Tuning an antibody Fv against a Stappiaceae response regulator

The starting design was an antibody Fv modelled against helices and loops of a response regulator transcription factor from Stappiaceae, possibly a single domain of it. All structures and binding effects here were predicted by computation, not measured.

Target: MDGIAGAYFCERESFDEKLLDDADGFTTRTEGIAPGLKVLSTRQREIVRLASEGLLNKQIAWQLGITVATVKAHMSLAIERLSARNRTHAVAIYVRETLTR

Starting design: VH: QVQLQQSGPELVKPGVSVKISCKASGYDLDGYHMYWVKQRPGQGLEWIGWILAAEGKIKYNEKFKGKATLTADTSSSTASMQLSSLTSEDSAVYFCARRNHAGLAYWGQGTSVTVSS VL: DIVLTQSPASLAVSLGQRATISCRASESVYYLAYDNLNWYQQKPGQPPKLLIYRASNLASGIPARFSGSGSRTDFTLTINPVEADDVATYYCQQINESSTTFGSGTKLEIK

The two are predicted to dock like this:
């Protein structure tokens, strides 16, 4: 999934793990989550879900109360963790996983 | 722990300006929307505006354009609101609040502004 | 401008009973995949506290006796059972990128 131009690549070390845990109001509920989606954090699953609803990164950022840069970083991690080729493929994986449950 | 500590109460004459500060700790100030809300004595809540410093974005309620000016200083982790040309209608408690994914989850303690003749 | 009309303006409820508070929006609050209607509790001398977000989701640390329901323009906050600690004023809020407005508030008392 290492694209050449326009790739959303984000090193894991560039994220503060504590910052991800400071997203109050996100419940850490794993019940009812498709097995193929458990590799994603709660924040990453929500971002991919909102992308599957057709939201642009700036609209996702607004809904989650974070910056566009943070959304892009989470999307890049989600793409990597899903072994997806790109955002479109990650969304397709998400939808497929939720329909087969 | 996310905390928002506001500056102390203000007692001022009509026509002057005041600046209310909101010092943030426990998170990166410029990465999140900071809202400002007015509450007159015995009354409800009224939105003034928000600032998202990392993106250089500010949005004002039209009612407060020209009255309120929002700024943020990321080096001191402080958001500020200046209220200009104060009148008795500006006497209120003013809150800063940080939005999370859906609502205003973290609030400052409030700053009372009293405009007296 | 979305106007939020709360009813009743005040209510008195016996301990252990159900309190129901209504919020009506002048237009739909559905925006970017959610009904963006929140509920807050405010006690005198304190800032508001977030209770419910996106119509029905319980905020972190809020007891399950608080619940929200509704969609689009008609919303309800339910407190069941009411406890002494619930004496407060309750506000609904709609929020989108352009603006946010609050309802006029509902004062809850124990009778």
């Amino acid at each position: 999934m290492d694209g050449i131009a326009g790739a959303y690549f984000c090193e894991r070390e560039s994220f503060d793990e504590k910052l991800l845990d400071d997203a109050d109001g996100f419940t850490t509920r794993t019940e009812g989550i498709a097995p193929g989606l458990k590799v994603l954090s709660t924040r990453q699953r929500e971002i991919v879900r909102l992308a599957s609803e057709g939201l642009l990164n700036k609209q996702i950022a607004w809904q989650l109360g974070i910056t566009v840069a943070t959304v892009k970083a989470h999307m890049s991690l989600a793409i990597e963790r899903l072994s997806a080729r790109n955002r479109t493929h990650a969304v397709a994986i998400y939808v497929r996983e939720t329909l087969t449950r | 722990q996310v905390q928002l500590q506001q500056s102390g109460p203000e007692l001022v004459k009509p026509g002057v300006s005041v600046k209310i500060s909101c010092k943030a700790s426990g998170y990166d100030l410029d990465g999140y929307h900071m809202y400002w809300v007015k509450q007159r004595p015995g009354q409800g809540l009224e939105w003034i505006g928000w600032i998202l410093a990392a993106e250089g974005k500010i949005k004002y309620n039209e009612k407060f354009k020209g009255k309120a000016t929002l700024t943020a200083d990321t080096s001191s982790s402080t958001a500020s609101m200046q209220l200009s040309s104060l009148t008795s209608e500006d006497s209120a408690v003013y809150f800063c609040a940080r939005r999370n994914h859906a609502g205003l989850a973290y609030w400052g303690q409030g700053t009372s502004v009293t405009v007296s003749s | 401008d979305i106007v939020l009309t709360q009813s009743p303006a005040s209510l008195a409820v016996s301990l252990g009973q159900r309190a129901t508070i209504s919020c009506r929006a002048s237009e739909s609050v559905y925006y970017l995949a959610y009904d963006n209607l929140n509920w807050y509790q405010q006690k005198p001398g304190q800032p508001p506290k977030l209770l419910i977000y996106r119509a029905s989701n319980l905020a972190s640390g809020i007891p399950a006796r608080f619940s929200g329901s509704g969609s689009r323009t008609d919303f309800t906050l339910t407190i069941n059972p009411v406890e002494a600690d619930d004496v407060a004023t309750y506000y609904c809020q709609q929020i989108n990128e352009s603006s946010t407005t609050f309802g006029s508030g509902t004062k809850l008392e124990i009778k």

Numbering is sequential along each chain, not an antibody scheme. Binder residues are labelled VH or VL, and unlabelled residues are the target's.

Both chains gathered around Trp62. VL also hydrogen-bonded to Gln63, while VH reached the backbone of Asp24 and Val68. Each candidate was made from the best design so far, the parent, and compared with it.

1. In VH Gly31→Ser/VH Tyr32→Asn/VL Leu32→Ala, the glycine had grazed Gly65 through Thr67, the tyrosine had rested on Ile66, and the leucine had contacted Leu55, Gln59 and Gln63. Modelled binding moved neither up nor down, and the parent stayed. The pose shifted, the serine and asparagine made only glancing contacts, and VH Glu55 lost its bond to Val68. The contacts did not explain why this was tolerated.

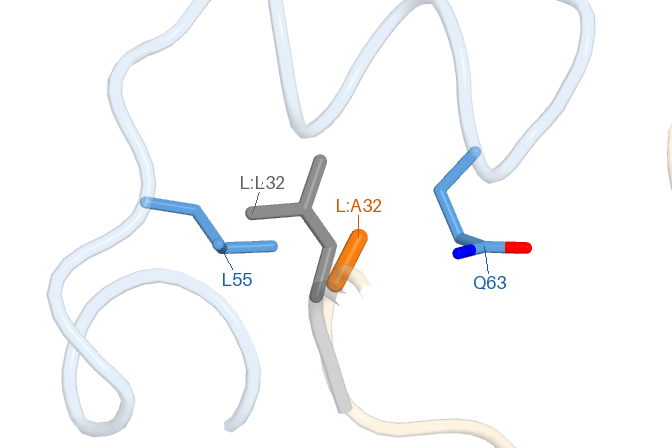
VL Leu32→Ala near Leu55 and Gln63, with the parent overlaid on the new pose, the old side chain gray, the new orange and target residues blue. Here and below, any dashes link polar atoms that lie close in one sampled model; some don't hold up in repeat predictions, and the text doesn't count them.

2. VH Arg99→Ser/VH Asn100→Thr replaced an arginine that lay against Trp62 and bonded to its backbone, and an asparagine bonded to the Asp24 backbone. The candidate likely ranked below the parent as a binder. No reliable pose emerged, so the loss of those bonds was only a possible cause.

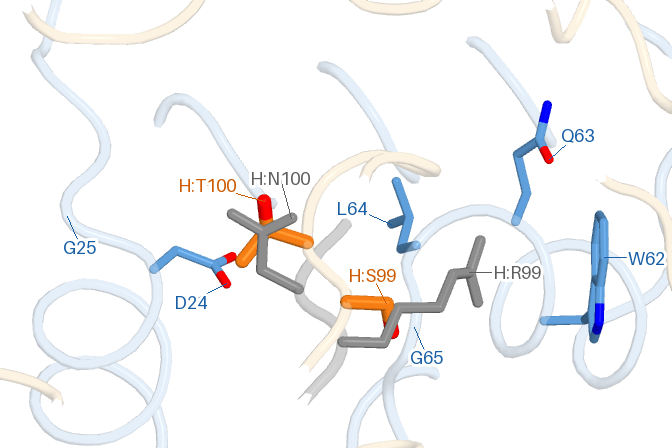
VH Arg99→Ser/VH Asn100→Thr, shown with Asp24 and Trp62.

3. In VH Gly31→Asp/VH His33→Tyr/VL Asn36→Gln, the glycine had skimmed Gly65 through Thr67, the histidine had touched Trp62, and the asparagine had bonded to Gln63. The mutations appeared to boost predicted binding greatly, and this became the parent. VH Asp31 and VH Tyr33 formed backbone-to-backbone hydrogen bonds with Thr67 and Gly65, respectively. The tyrosine covered Trp62 and Gly65, while VL Gln36 kept the Gln63 bond and reached Trp62. Elsewhere, VH Tyr32 gained a bond to Arg43. Backbone pairing and fuller burial of the tryptophan probably helped, though no mutation was isolated.

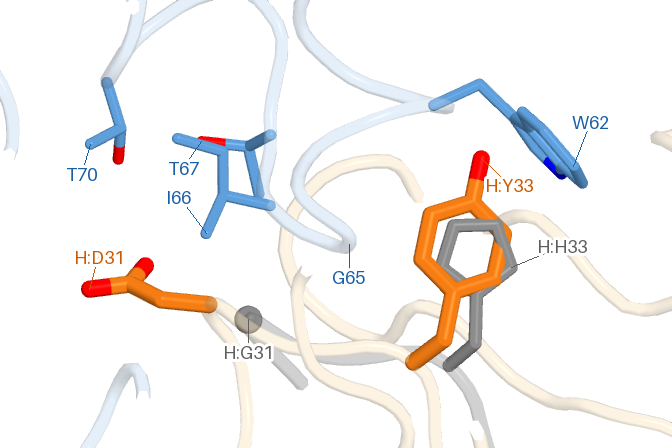
VH Gly31→Asp/VH His33→Tyr beside Trp62, Gly65 and Thr67.

4. VH Asp28→Thr/VH His101→Gly changed an aspartate with no stable contact and a histidine that lay against Phe26 and Leu64, pairing backbones with the latter. The predicted effect on binding was a large reduction. The glycine only brushed the target, the pose shifted, and the bonds to Thr67, Arg43 and Ala23 disappeared. The histidine ring may have steadied this particular parent.

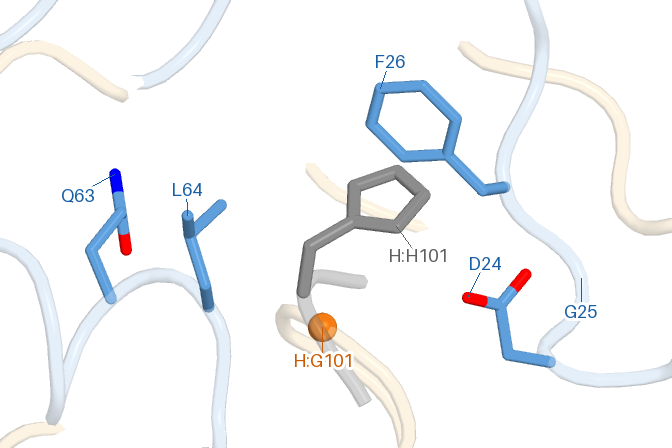
VH His101→Gly near Phe26 and Leu64.

5. In VL Leu32→Tyr/VL Tyr34→Phe, the leucine had touched Gln59 and Trp62, and the tyrosine had bonded to Arg49 while resting on Gln63. Per the model, binding held about level, so the parent stayed. VL Tyr32 kept the leucine's contacts, and VL Phe34, lacking a hydroxyl, lost Arg49 but met Leu50. Nonpolar packing perhaps offset the missing bond.

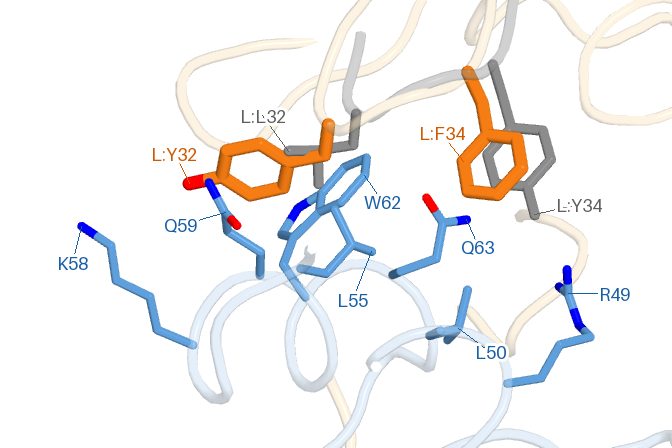
VL Leu32→Tyr/VL Tyr34→Phe among Arg49, Leu50, Gln59 and Trp62.

6. VH Glu55→Asp/VL Glu97→Pro altered two glutamates, the first lying on Thr67 and bonded to the Val68 backbone, the second touching Trp62. The candidate likely ranked far below the parent in predicted binding. The proline still met Trp62, but the aspartate scarcely reached Thr67 or Val68, and bonds to Arg43 and Asp22 were lost. With one methylene fewer, aspartate was probably too short.

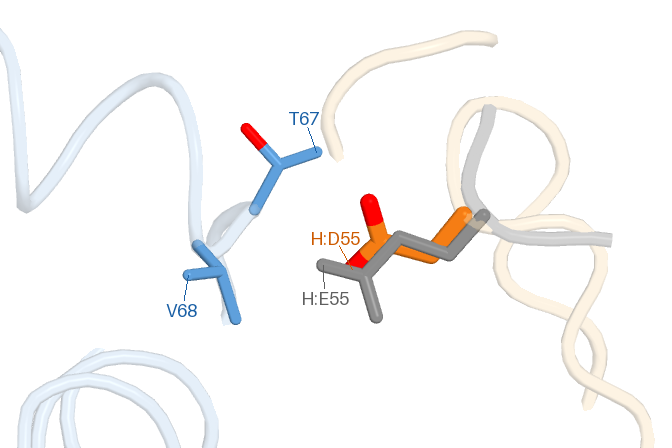
VH Glu55→Asp near Thr67 and Val68, with the parent overlaid on the new pose.

7. In VL Ala33→Ile/VL Glu97→Pro, the alanine had just grazed Glu53 and the glutamate had rested on Trp62. The pair appeared to boost computed binding, and both were carried forward. The isoleucine settled against Glu53 and the proline kept the Trp62 contact, though VL Leu32 left that ring. The larger branched side chain plausibly added useful packing, but the credit could not be divided. Proline's presence here also pointed to VH Asp55 as the liability in candidate 6.

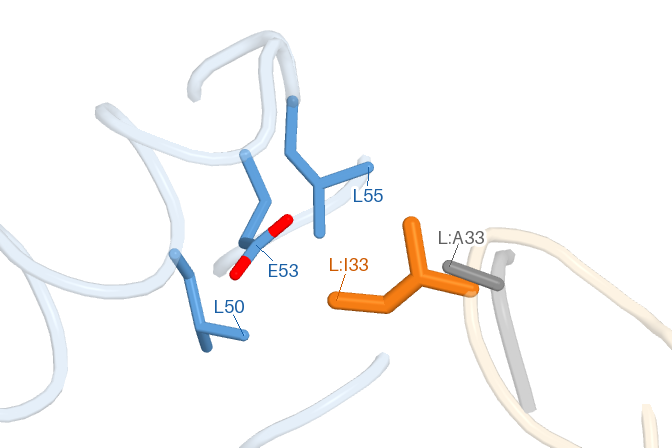
VL Ala33→Ile beside Leu50, Glu53 and Leu55.

8. VH Asp28→Thr/VH His101→Gly recurred on the new parent, where the aspartate still had no partner and the histidine still met Phe26 and Leu64. The predicted effect was neutral, and the parent was kept. The glycine retained the Leu64 backbone bond. In a shifted pose, VH Tyr32 lost its bonds to Asp24 and Arg43, while VL Tyr53 engaged Gly25, perhaps compensating. The cost of these mutations thus depended on the surrounding sequence.

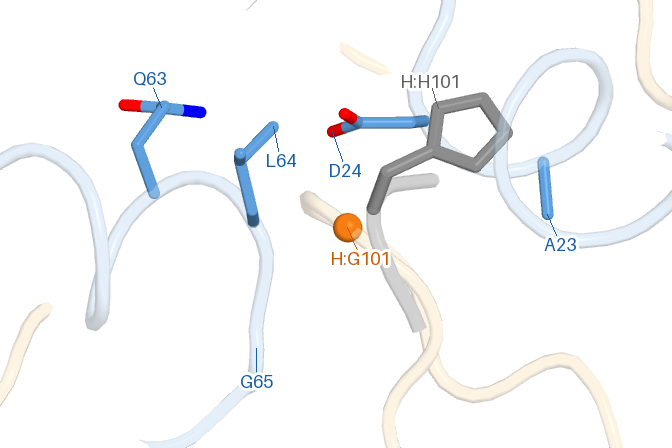
VH His101→Gly near Asp24 and Leu64, with the parent overlaid on the new pose.

9. VH Glu55→Trp/VH Tyr106→Glu/VL Leu32→Val replaced the glutamate at Thr67 and Val68, a tyrosine bonded to the Asp22 backbone, and a leucine on Leu55 and Gln59. Modelled binding moved sharply downward. The valine preserved both contacts, but the tryptophan merely skimmed Val68 and Ala69, and the new glutamate found no lasting partner. The VH mutations seemed the likelier cause, possibly including repulsion from the acidic stretch around Asp22.

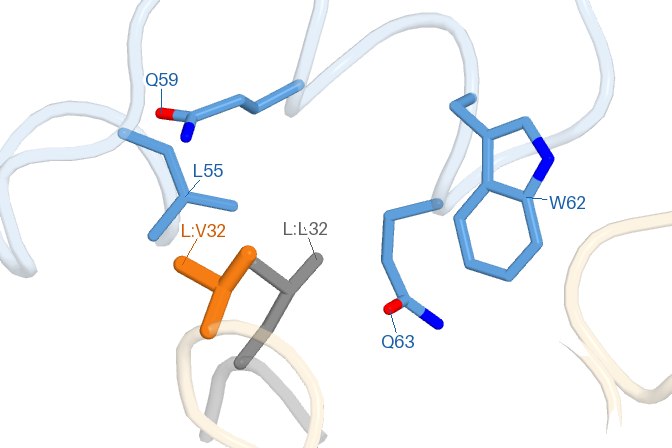
VL Leu32→Val beside Leu55 and Gln59.

10. VH Arg99→Phe/VH Asn100→Lys changed the residues that touched Trp62 and Asp24 and bonded to their backbones. The candidate was predicted to rank far below the parent as a binder. The phenylalanine lay against Trp62 and Gly65, and the lysine formed a salt bridge with Asp22, but both backbone bonds vanished and the pose moved. The new contacts apparently could not replace them.

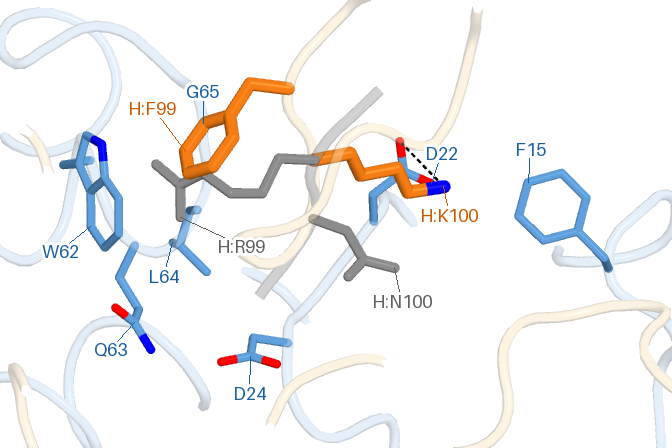
VH Arg99→Phe/VH Asn100→Lys among Asp22, Asp24, Trp62 and Gly65.

11. VH Glu55→Asp/VH His101→Gly shortened the side chain at Thr67 and Val68 and removed the ring at Phe26 and Leu64. This appeared to compromise predicted binding severely. The glycine kept its Leu64 backbone bond, but the pose shifted and the aspartate disengaged. Since this parent had tolerated the glycine in candidate 8, aspartate was the stronger suspect.

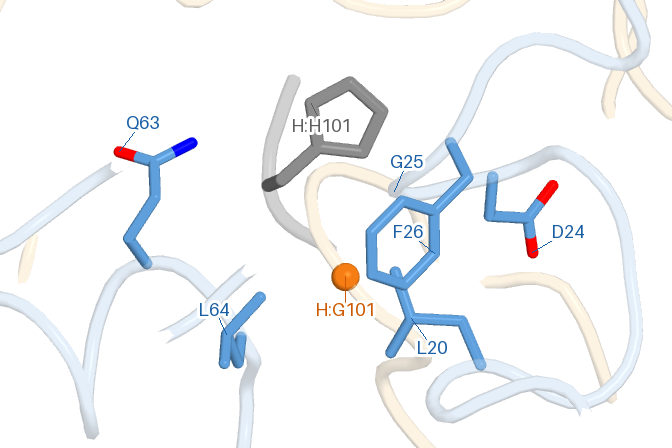
VH His101→Gly with Asp24, Phe26 and Leu64.

12. VH Glu55→His/VH Asn100→Lys replaced the partners of the Val68 and Asp24 backbones. The computed effect on binding was a large reduction. Both bonds were lost, the histidine only grazing Thr67 and the lysine Asp21 and Asp22. Positive charge near acidic residues again seemed a poor substitute for well-placed hydrogen bonds.

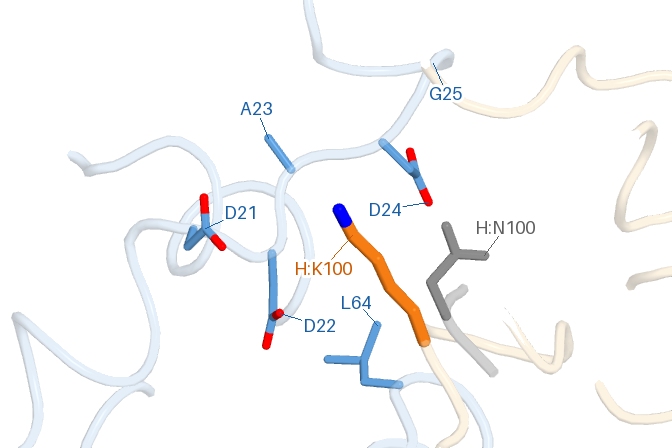
VH Asn100→Lys near Asp21, Asp22 and Asp24.

13. In VH Asp28→Thr/VL Ala59→Gln/VL Ile95→Asn, only the isoleucine had held a steady contact, with Trp62. Predicted binding moved neither way, leaving the parent in place. The asparagine also lay against Trp62, and the other two positions stayed unengaged. This contact apparently did not require a nonpolar side chain.

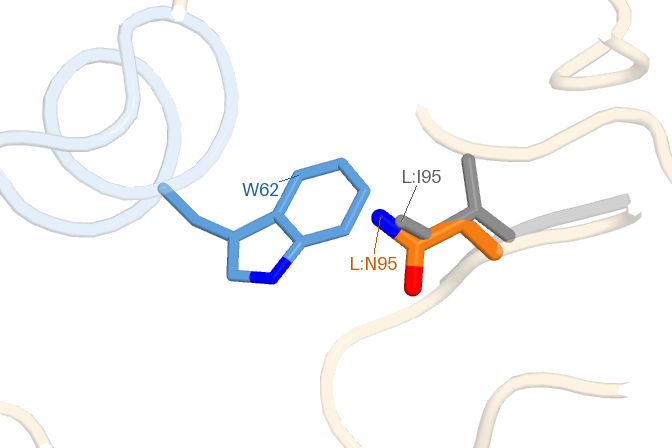
VL Ile95→Asn beside Trp62.

14. VH Asp28→Thr/VH Glu55→Asp/VH Ala102→Gly changed the glutamate at Thr67 and Val68 and two residues without stable contacts. The candidate likely ranked below the parent as a binder. The threonine remained free and the glycine brushed Gln63. The aspartate kept Thr67 but missed the Val68 bond, again suggesting insufficient reach.

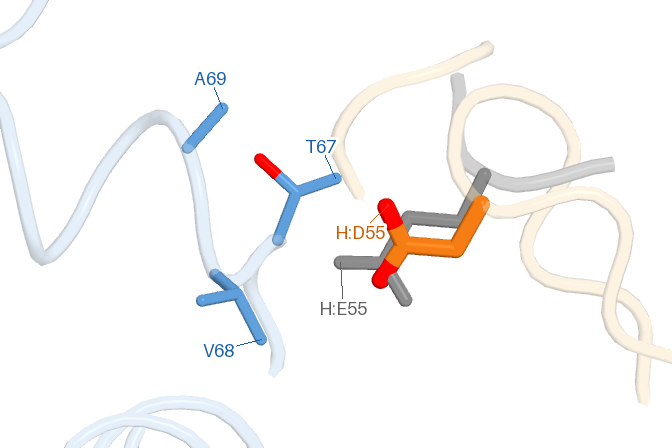
VH Glu55→Asp beside Thr67, Val68 and Ala69.

15. In VH Gly26→Met/VH Leu52→Ser/VL Ile33→Asn, the glycine had grazed Ala23, the leucine had rested on Thr67, and the isoleucine on Glu53. The mutations appeared to compromise modelled binding. The serine hardly reached Thr67, the other two made no stable contact, and the shifted pose took VH Tyr33 off Trp62. Lost packing probably outweighed new bonds to Thr67 and Thr70.

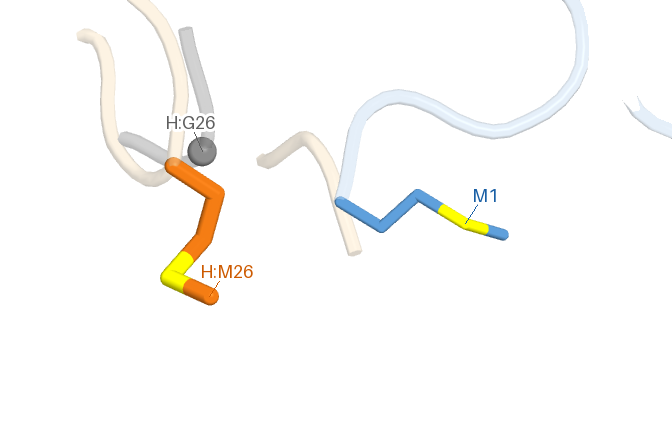
VH Gly26→Met with the target's Met1, with the parent overlaid on the new pose.

The best design was candidate 7, carrying VH Gly31→Asp/VH His33→Tyr/VL Ala33→Ile/VL Asn36→Gln/VL Glu97→Pro. It was predicted to bind far better than the start, with moderate confidence in its interface.

Final design: VH: QVQLQQSGPELVKPGVSVKISCKASGYDLDDYYMYWVKQRPGQGLEWIGWILAAEGKIKYNEKFKGKATLTADTSSSTASMQLSSLTSEDSAVYFCARRNHAGLAYWGQGTSVTVSS VL: DIVLTQSPASLAVSLGQRATISCRASESVYYLIYDQLNWYQQKPGQPPKLLIYRASNLASGIPARFSGSGSRTDFTLTINPVEADDVATYYCQQINPSSTTFGSGTKLEIK

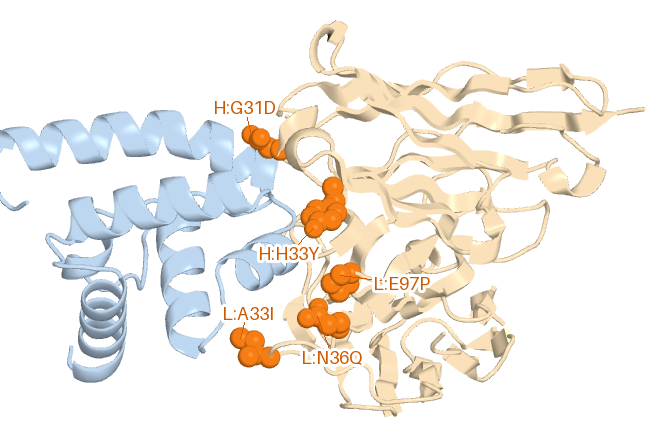
The final complex, with the target pale blue, the binder pale orange and side chains that differ from the start as orange spheres.

Overall, the predictions favored enclosing Trp62 while hydrogen-bonding to exposed target backbone. The gains came as groups: VH Asp31, VH Tyr33 and VL Gln36 around Trp62 through Thr67, then nonpolar VL Ile33 and VL Pro97 against Glu53 and Trp62. The predictions also favored keeping the long VH Glu55 for Val68, the hydrogen-bonding VH Arg99, VH Asn100 and VH Tyr106 for the Trp62, Asp24 and Asp22 backbones, and aliphatic VH Leu52 on Thr67. VL positions 32, 34 and 95 were more permissive, whereas VH His101 was dispensable in only one of two parents.

Although all were tested in combinations, the changes to avoid appeared to be shorter or aromatic side chains at VH 55, small polar ones at VH 52 and VL 33, and trading the backbone bonds of VH 99 and VH 100 for aromatic packing or a salt bridge.